The target is a SnoaL-like domain-containing protein from Leotiomycetes.

Target sequence: MASQEAKQFVSKAWDALWTSDLSTISEFYDESAEMSAFSPPKQTTWKGIDEIKAHCLSLRPVISSKSFTITNLDLVAGDANALYATWEAVWEVKIPGQEAVMEQRGILHCVRKNGKLCVWTMYEDPTPFVAMAMAGQMPSELPK

Starting minibinder: MDEEFRRFVLTIIKINYDAAVEKAEKGGDKEEIREMVKNIKIIAKVAKRNFGIEPEEIEEFLKQ

Modelled complex:
Amino acid sequence: MASQEAKQFVSKAWDALWTSDLSTISEFYDESAEMSAFSPPKQTTWKGIDEIKAHCLSLRPVISSKSFTITNLDLVAGDANALYATWEAVWEVKIPGQEAVMEQRGILHCVRKNGKLCVWTMYEDPTPFVAMAMAGQMPSELPK
Amino acid sequence: MDEEFRRFVLTIIKINYDAAVEKAEKGGDKEEIREMVKNIKIIAKVAKRNFGIEPEEIEEFLKQ
């Protein structure tokens, strides 16, 4: 059964990644958190809060999040600290000459320990990215 | 991995590097510039670990 608290936590944790100074990131992500993105053909992993912050900041001139919606959330064996969610996102590509609005869907896996995320793994639909690469355009969802 | 993906990663690094250079040329806040450089070094470390992109390859790309 999905927990409303867990859904609100994940949504706020997402928002924290897009704040300009990342001032609230430590409220949601553990110092040793591992963040991963599966964007075929590649998996990228950021280990610890410093790498997560650097990753988020590196994206500022490239993309922004226009929306992020959790469409469904399931707890592993009723545990609010171990969950899978489906999500839909709208992105704005900010690269000059390649500005675009892109829609994407995916899956998110989260694990919390002591009230903070220790695992944040996104499985992303690569279709918009692949289509733009084949057309010679930079996609809105970059390989992470 | 394929050439397109490596070029994409290198492009992200270059965009961030060029932004730091531009801020320095405009006399921007030194502490902010130092943090930008620190973050670029972290991104480079992640690029080497995840994609095998060596620092020399990054340096060469940045000169373009």

All structures and effects described here come from computational predictions of the interface, not from measurements.

## Tyrosine at 43

Q: The binder's Ile43, in helix 2, packs against the target's Ala54 and Ser58. What does I43Y do?

A: Predicted affinity falls, and the variant has no reliable pose. A large aromatic ring is probably too bulky so close to the target's helix.

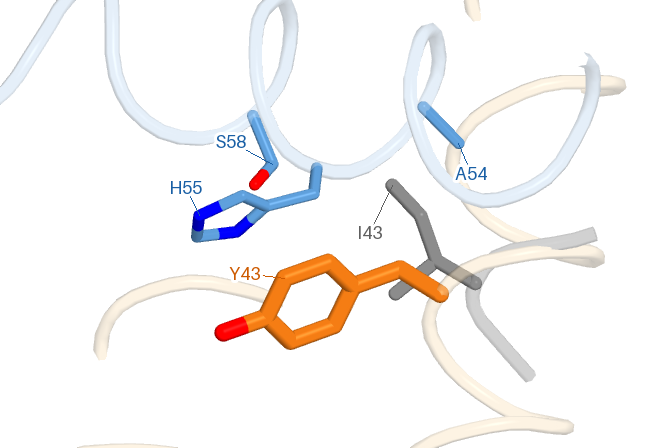
I43Y near target Ala54, His55 and Ser58, with the old side chain gray, the new one orange and target residues blue. Each close-up shows one of several predicted models, with close polar atoms joined by dashes; the text counts only contacts that most of the models share.

## Histidine at 49

Q: The binder's Arg49, in helix 2, forms a salt bridge with target Glu51, hydrogen-bonds to the Thr45 backbone and rests against Lys47 despite their like charges. How does R49H fare?

A: It is predicted to be deleterious, and its placement is uncertain. Shorter and mostly uncharged, histidine probably cannot replace arginine's polar contacts.

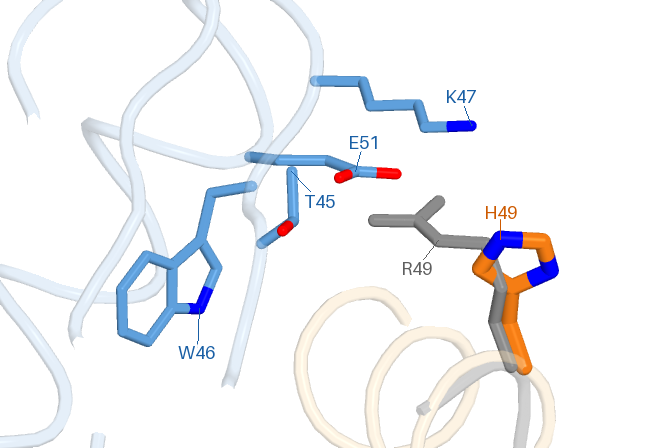
R49H overlaid on the earlier pose, with target Thr45, Lys47 and Glu51.

## Proline at 51

Q: The binder's Phe51, in helix 2, lies against target Lys42 and Thr44. What follows from F51P?

A: Predicted affinity falls, with no dependable pose. Proline removes the aromatic surface and may also distort the helix, since it lacks a backbone NH.

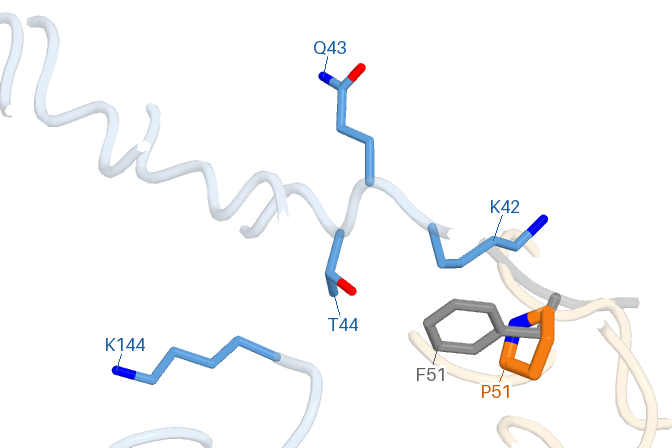
F51P overlaid on the earlier pose, with target Lys42, Gln43 and Thr44.

## Glutamine at 16

Q: The binder's Asn16, in helix 1, touches target Ser58 and hydrogen-bonds to its backbone. What is the effect of N16Q?

A: The mutation is predicted to be deleterious, leaving the binding mode unclear. The amide remains, but an extra methylene may push it out of hydrogen-bonding position.

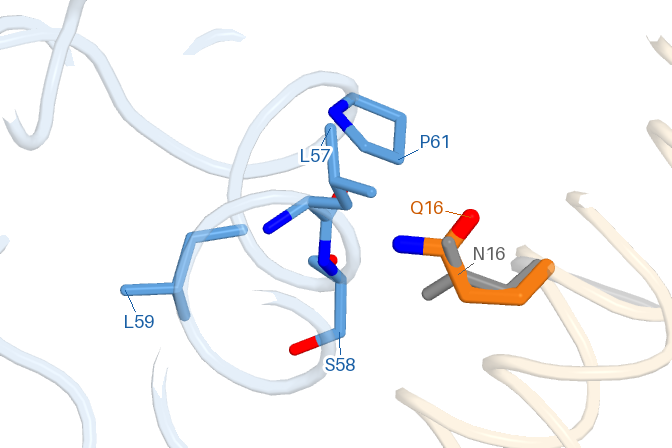
N16Q overlaid on the earlier pose, with target Leu57, Ser58 and Pro61.

## Asparagine at 49

Q: What happens when R49N replaces the binder arginine that links target Thr45 and Glu51?

A: Predicted affinity falls, and no trustworthy pose emerges. Asparagine can donate hydrogen bonds, but probably lacks the reach and charge needed here.

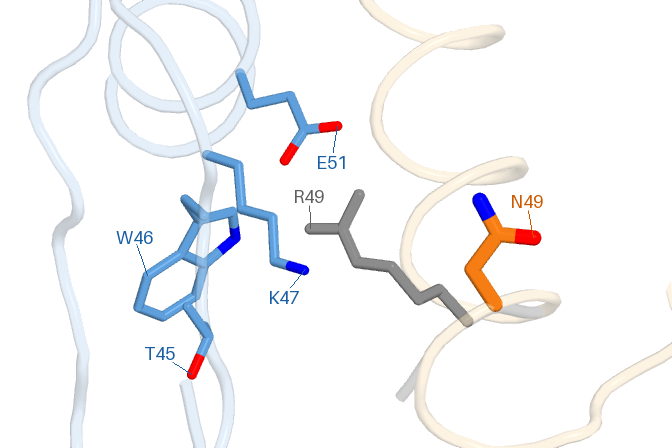
R49N overlaid on the earlier pose, with target Thr45, Lys47 and Glu51.

## Isoleucine at 49

Q: The binder's Arg49 also packs against target Lys47. How does the hydrophobic mutation R49I compare?

A: It is predicted to be deleterious, without a well-defined pose. Isoleucine's side chain forms neither salt bridges nor hydrogen bonds, so packing alone seems insufficient.

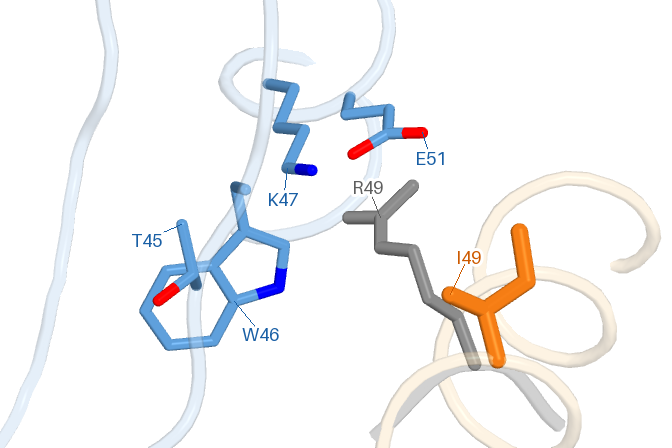
R49I overlaid on the earlier pose, with target Thr45, Lys47 and Glu51.

## Aspartate at 49

Q: The binder's Arg49 sits near both positive Lys47 and negative Glu51 on the target. What does reversing its charge with R49D do?

A: Predicted affinity falls, and the pose is uncertain. Any attraction to Lys47 seems not to repay the lost reach and salt bridge, and Glu51 may repel the aspartate.

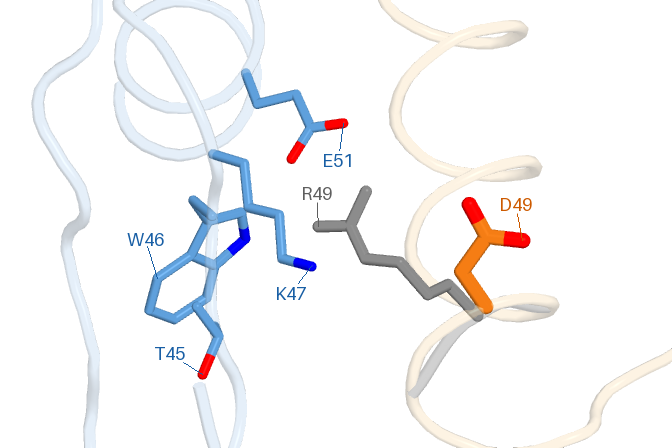
R49D overlaid on the earlier pose, with target Thr45, Lys47 and Glu51.

## Valine at 43

Q: The binder's Ile43 meets target Ala54 and Ser58. What comes of I43V?

A: Predicted affinity rises, making this the best design so far. Val43 touches only Ala54, while the binder's Ile12 gains contact with Ser58. Together with the tyrosine result, this suggests a tight space where a smaller side chain lets the helices settle.

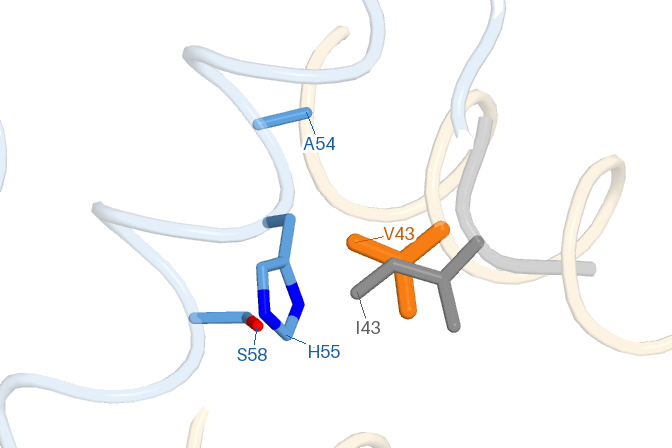
I43V with target Ala54, His55 and Ser58.

## Aspartate at 16

Q: The binder's Asn16 hydrogen-bonds to the backbone of target Ser58. How does N16D fare on the I43V background?

A: Predicted affinity falls sharply, and the variant cannot be placed reliably. Aspartate has a similar shape but cannot donate a hydrogen bond. With the glutamine result, this suggests the site needs a donor of asparagine's length.

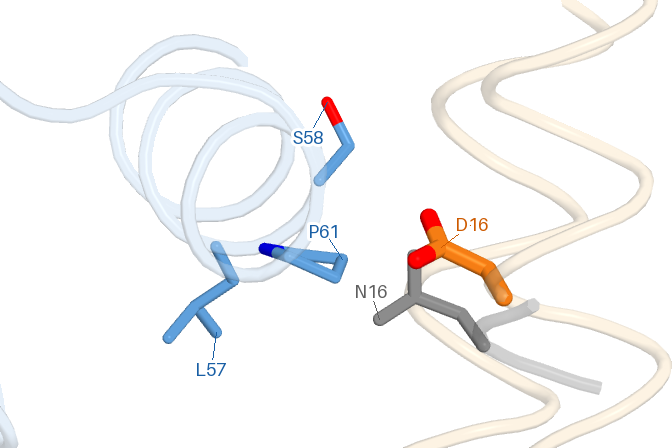
N16D with target Leu57, Ser58 and Pro61.

## Tryptophan at 49

Q: The binder's Arg49 still contacts target Thr45, Lys47 and Glu51. What does R49W do?

A: It is predicted to be strongly deleterious, with no credible pose. Like the other replacements, tryptophan lacks arginine's flexible, positively charged reach, and its rigid ring may add crowding.

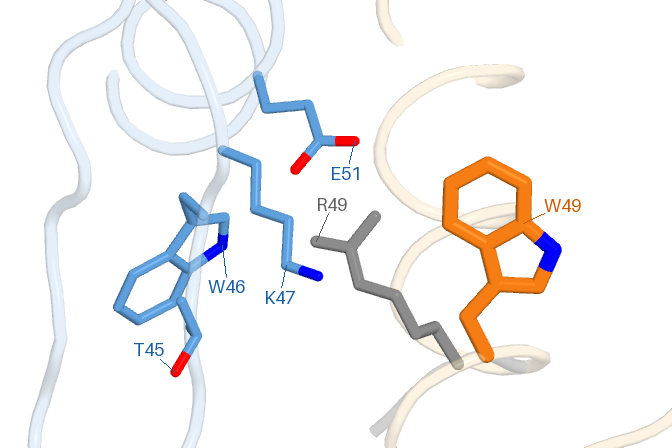
R49W overlaid on the earlier pose, with target Thr45, Lys47 and Glu51.

## Leucine at 5

Q: The binder's Phe5, in helix 1, rests on target Lys42. What is the effect of F5L?

A: It is predicted to be beneficial and joins I43V in the best design so far. Leu5 keeps the Lys42 contact. Elsewhere, the binder's Asn50 gains a backbone hydrogen bond to Lys42, while its Phe51 leaves target Thr44. The smaller side chain may make room for that bond.

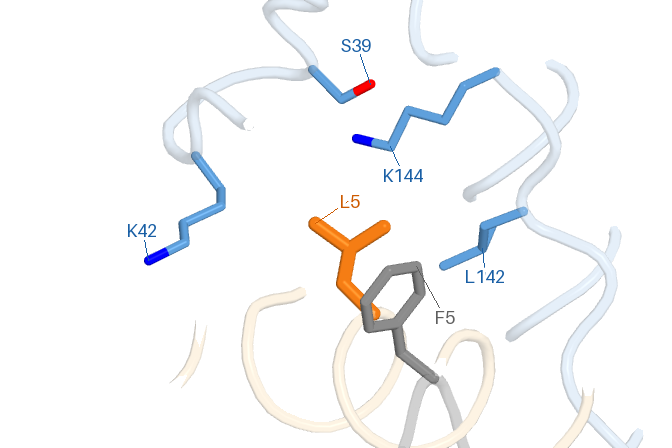
F5L with target Ser39 and Lys42.

## Tyrosine at 39

Q: The binder's Asn39, in helix 2, touches target Ala54. What happens with N39Y?

A: Predicted affinity falls. Yet Tyr39 contacts target Leu22, Lys53, Ala54 and Leu57, and the binder's Arg7 reaches target Met138. These added contacts do not explain the loss, though the ring may be awkwardly large.

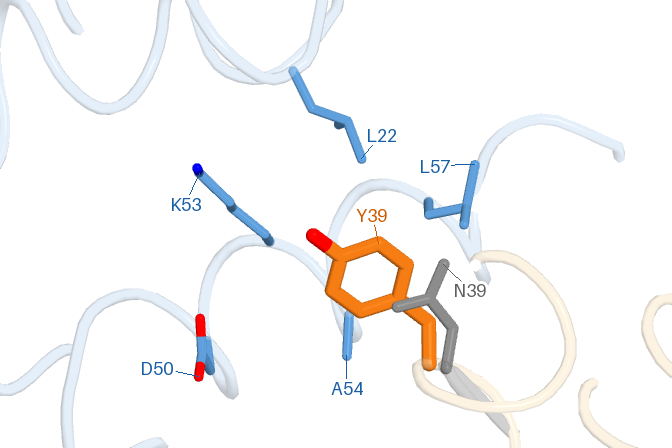
N39Y with target Leu22, Lys53, Ala54 and Leu57.

## Valine at 42

Q: The binder's Ile42, in helix 2, packs against target Glu51 and Ala54. How does I42V compare?

A: The mutation is predicted to be deleterious. Val42 keeps both partners, and the binder's Phe8 gains target Phe129 and Met132, so the contacts give no clear reason. The shorter side chain may simply fill the space less well.

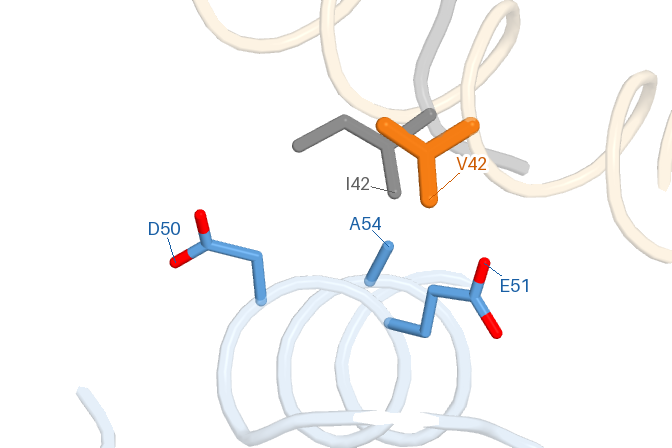
I42V with target Asp50, Glu51 and Ala54.

## Tyrosine at 8

Q: In the best design so far, the binder's Phe8, in helix 1, touches target Val62, Ser140 and Glu141. What does F8Y do?

A: Predicted affinity falls. Tyr8 exchanges those partners for target Met138. The added hydroxyl may be hard to accommodate near hydrophobic Val62, displacing the ring.

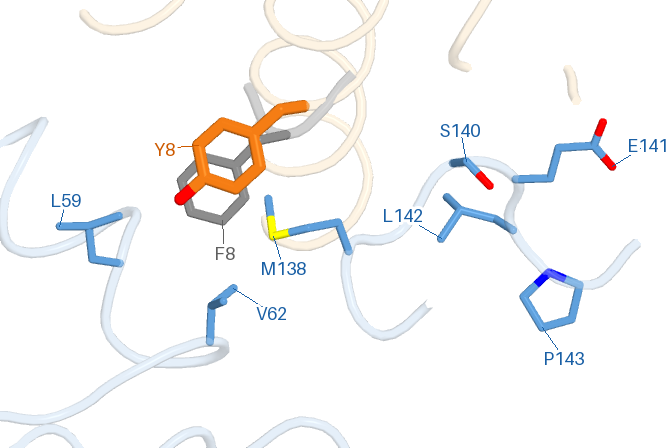
F8Y with target Val62, Met138, Ser140 and Glu141.

## Valine at 11

Q: The binder's Thr11, in helix 1, has no consistent contact with the target. What follows from T11V?

A: It is predicted to be neutral and is not kept. Val11 only grazes target Ile95, and the binder's Phe8 picks up target Phe129 and Met132. Swapping a hydroxyl for a methyl probably matters little at this edge.

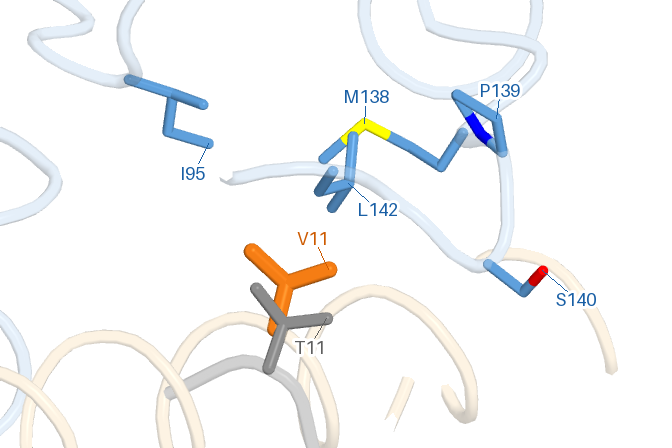
T11V with target Ile95 and Met138.

## Valine at 39

Q: The binder's Asn39 contacts only Ala54 on the target. How does N39V fare?

A: Predicted affinity rises, and the mutation is carried forward with F5L and I43V. Val39 packs against target Ala54, Leu57 and Ser58, while the binder's Ile15 gains target Ile95. A compact hydrophobic group seems to suit this patch better than an amide or a large ring.

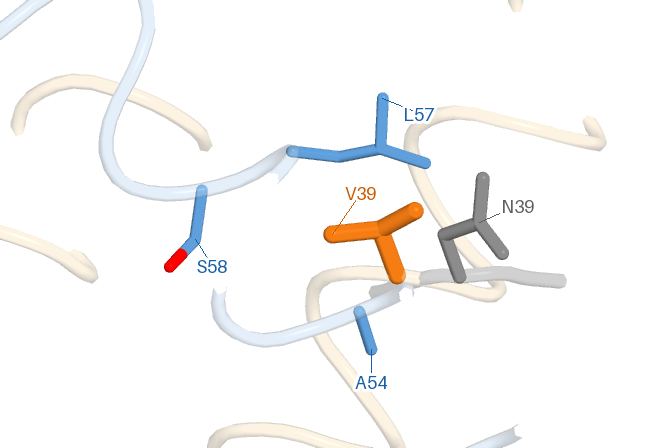
N39V with target Ala54, Leu57 and Ser58.

## Phenylalanine at 5

Q: The binder's Leu5 lies against target Lys42. What happens when L5F restores the original residue?

A: The reversal is predicted to be deleterious. Phe5 still touches Lys42, but the backbone hydrogen bond between binder Asn50 and Lys42 disappears. This mirrors F5L, supporting the idea that leucine leaves room for that bond.

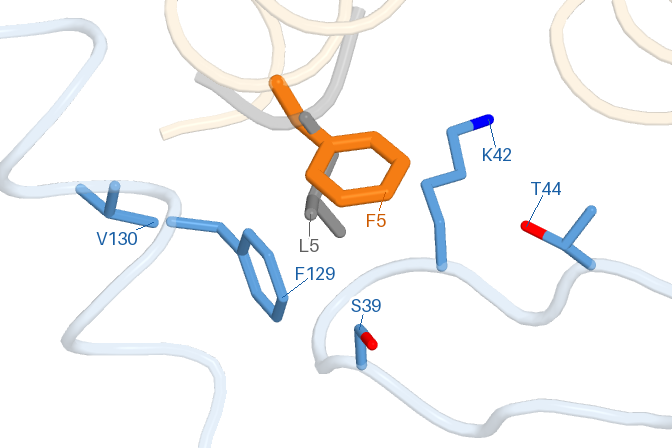
L5F with target Ser39, Lys42 and Phe129.

## Glutamine at 12

Q: The binder's Ile12, in helix 1, packs against target Ser58 and Val62. What does I12Q do?

A: Predicted affinity rises, and the mutation is kept. Gln12 retains both contacts and adds a hydrogen bond to Ser58. The binder's Phe8 gains target Leu59 and its Thr11 gains target Ile95, while its Val39 loses Ser58. Glutamine probably suits this partly polar spot because its methylenes pack while its amide bonds.

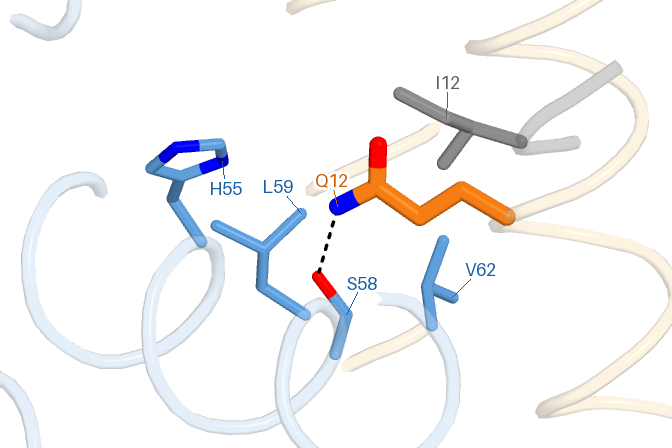
I12Q with target Ser58, Leu59 and Val62.

## What the target wants

The best design overall combines F5L, I12Q, N39V and I43V. Its predicted affinity is far above the starting design's, and its interface is modelled with confidence.

Final sequence: MDEELRRFVLTQIKINYDAAVEKAEKGGDKEEIREMVKVIKIVAKVAKRNFGIEPEEIEEFLKQ

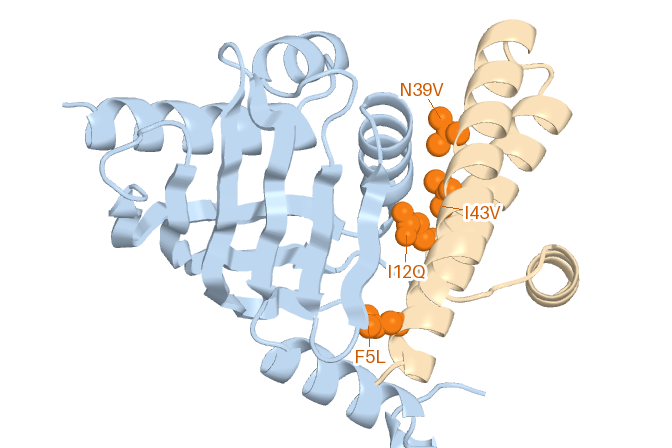
The final complex, with the target pale blue, the binder pale orange and the mutated side chains as orange spheres.

The predictions favor precisely placed polar groups on the binder: Arg49 linking target Glu51 and the Thr45 backbone, and Gln12 and Asn16 hydrogen-bonding to target Ser58. Binder Lys45 also pairs with Glu51, and binder Asn50 bonds to target Lys42 and Thr45, though neither was varied.

Around these, they favor hydrophobic side chains of the appropriate size. Binder Val39, Ile42 and Val43 cover target Ala54, binder Leu5 and Phe51 meet target Lys42, and binder Phe8 lies against target Leu59, Val62 and Ile95.

They disfavor replacing the binder's Arg49 or Asn16, tyrosine at 8, 39 or 43, phenylalanine at 5, valine at 42 and proline at 51. Additional contacts alone do not ensure higher predicted affinity.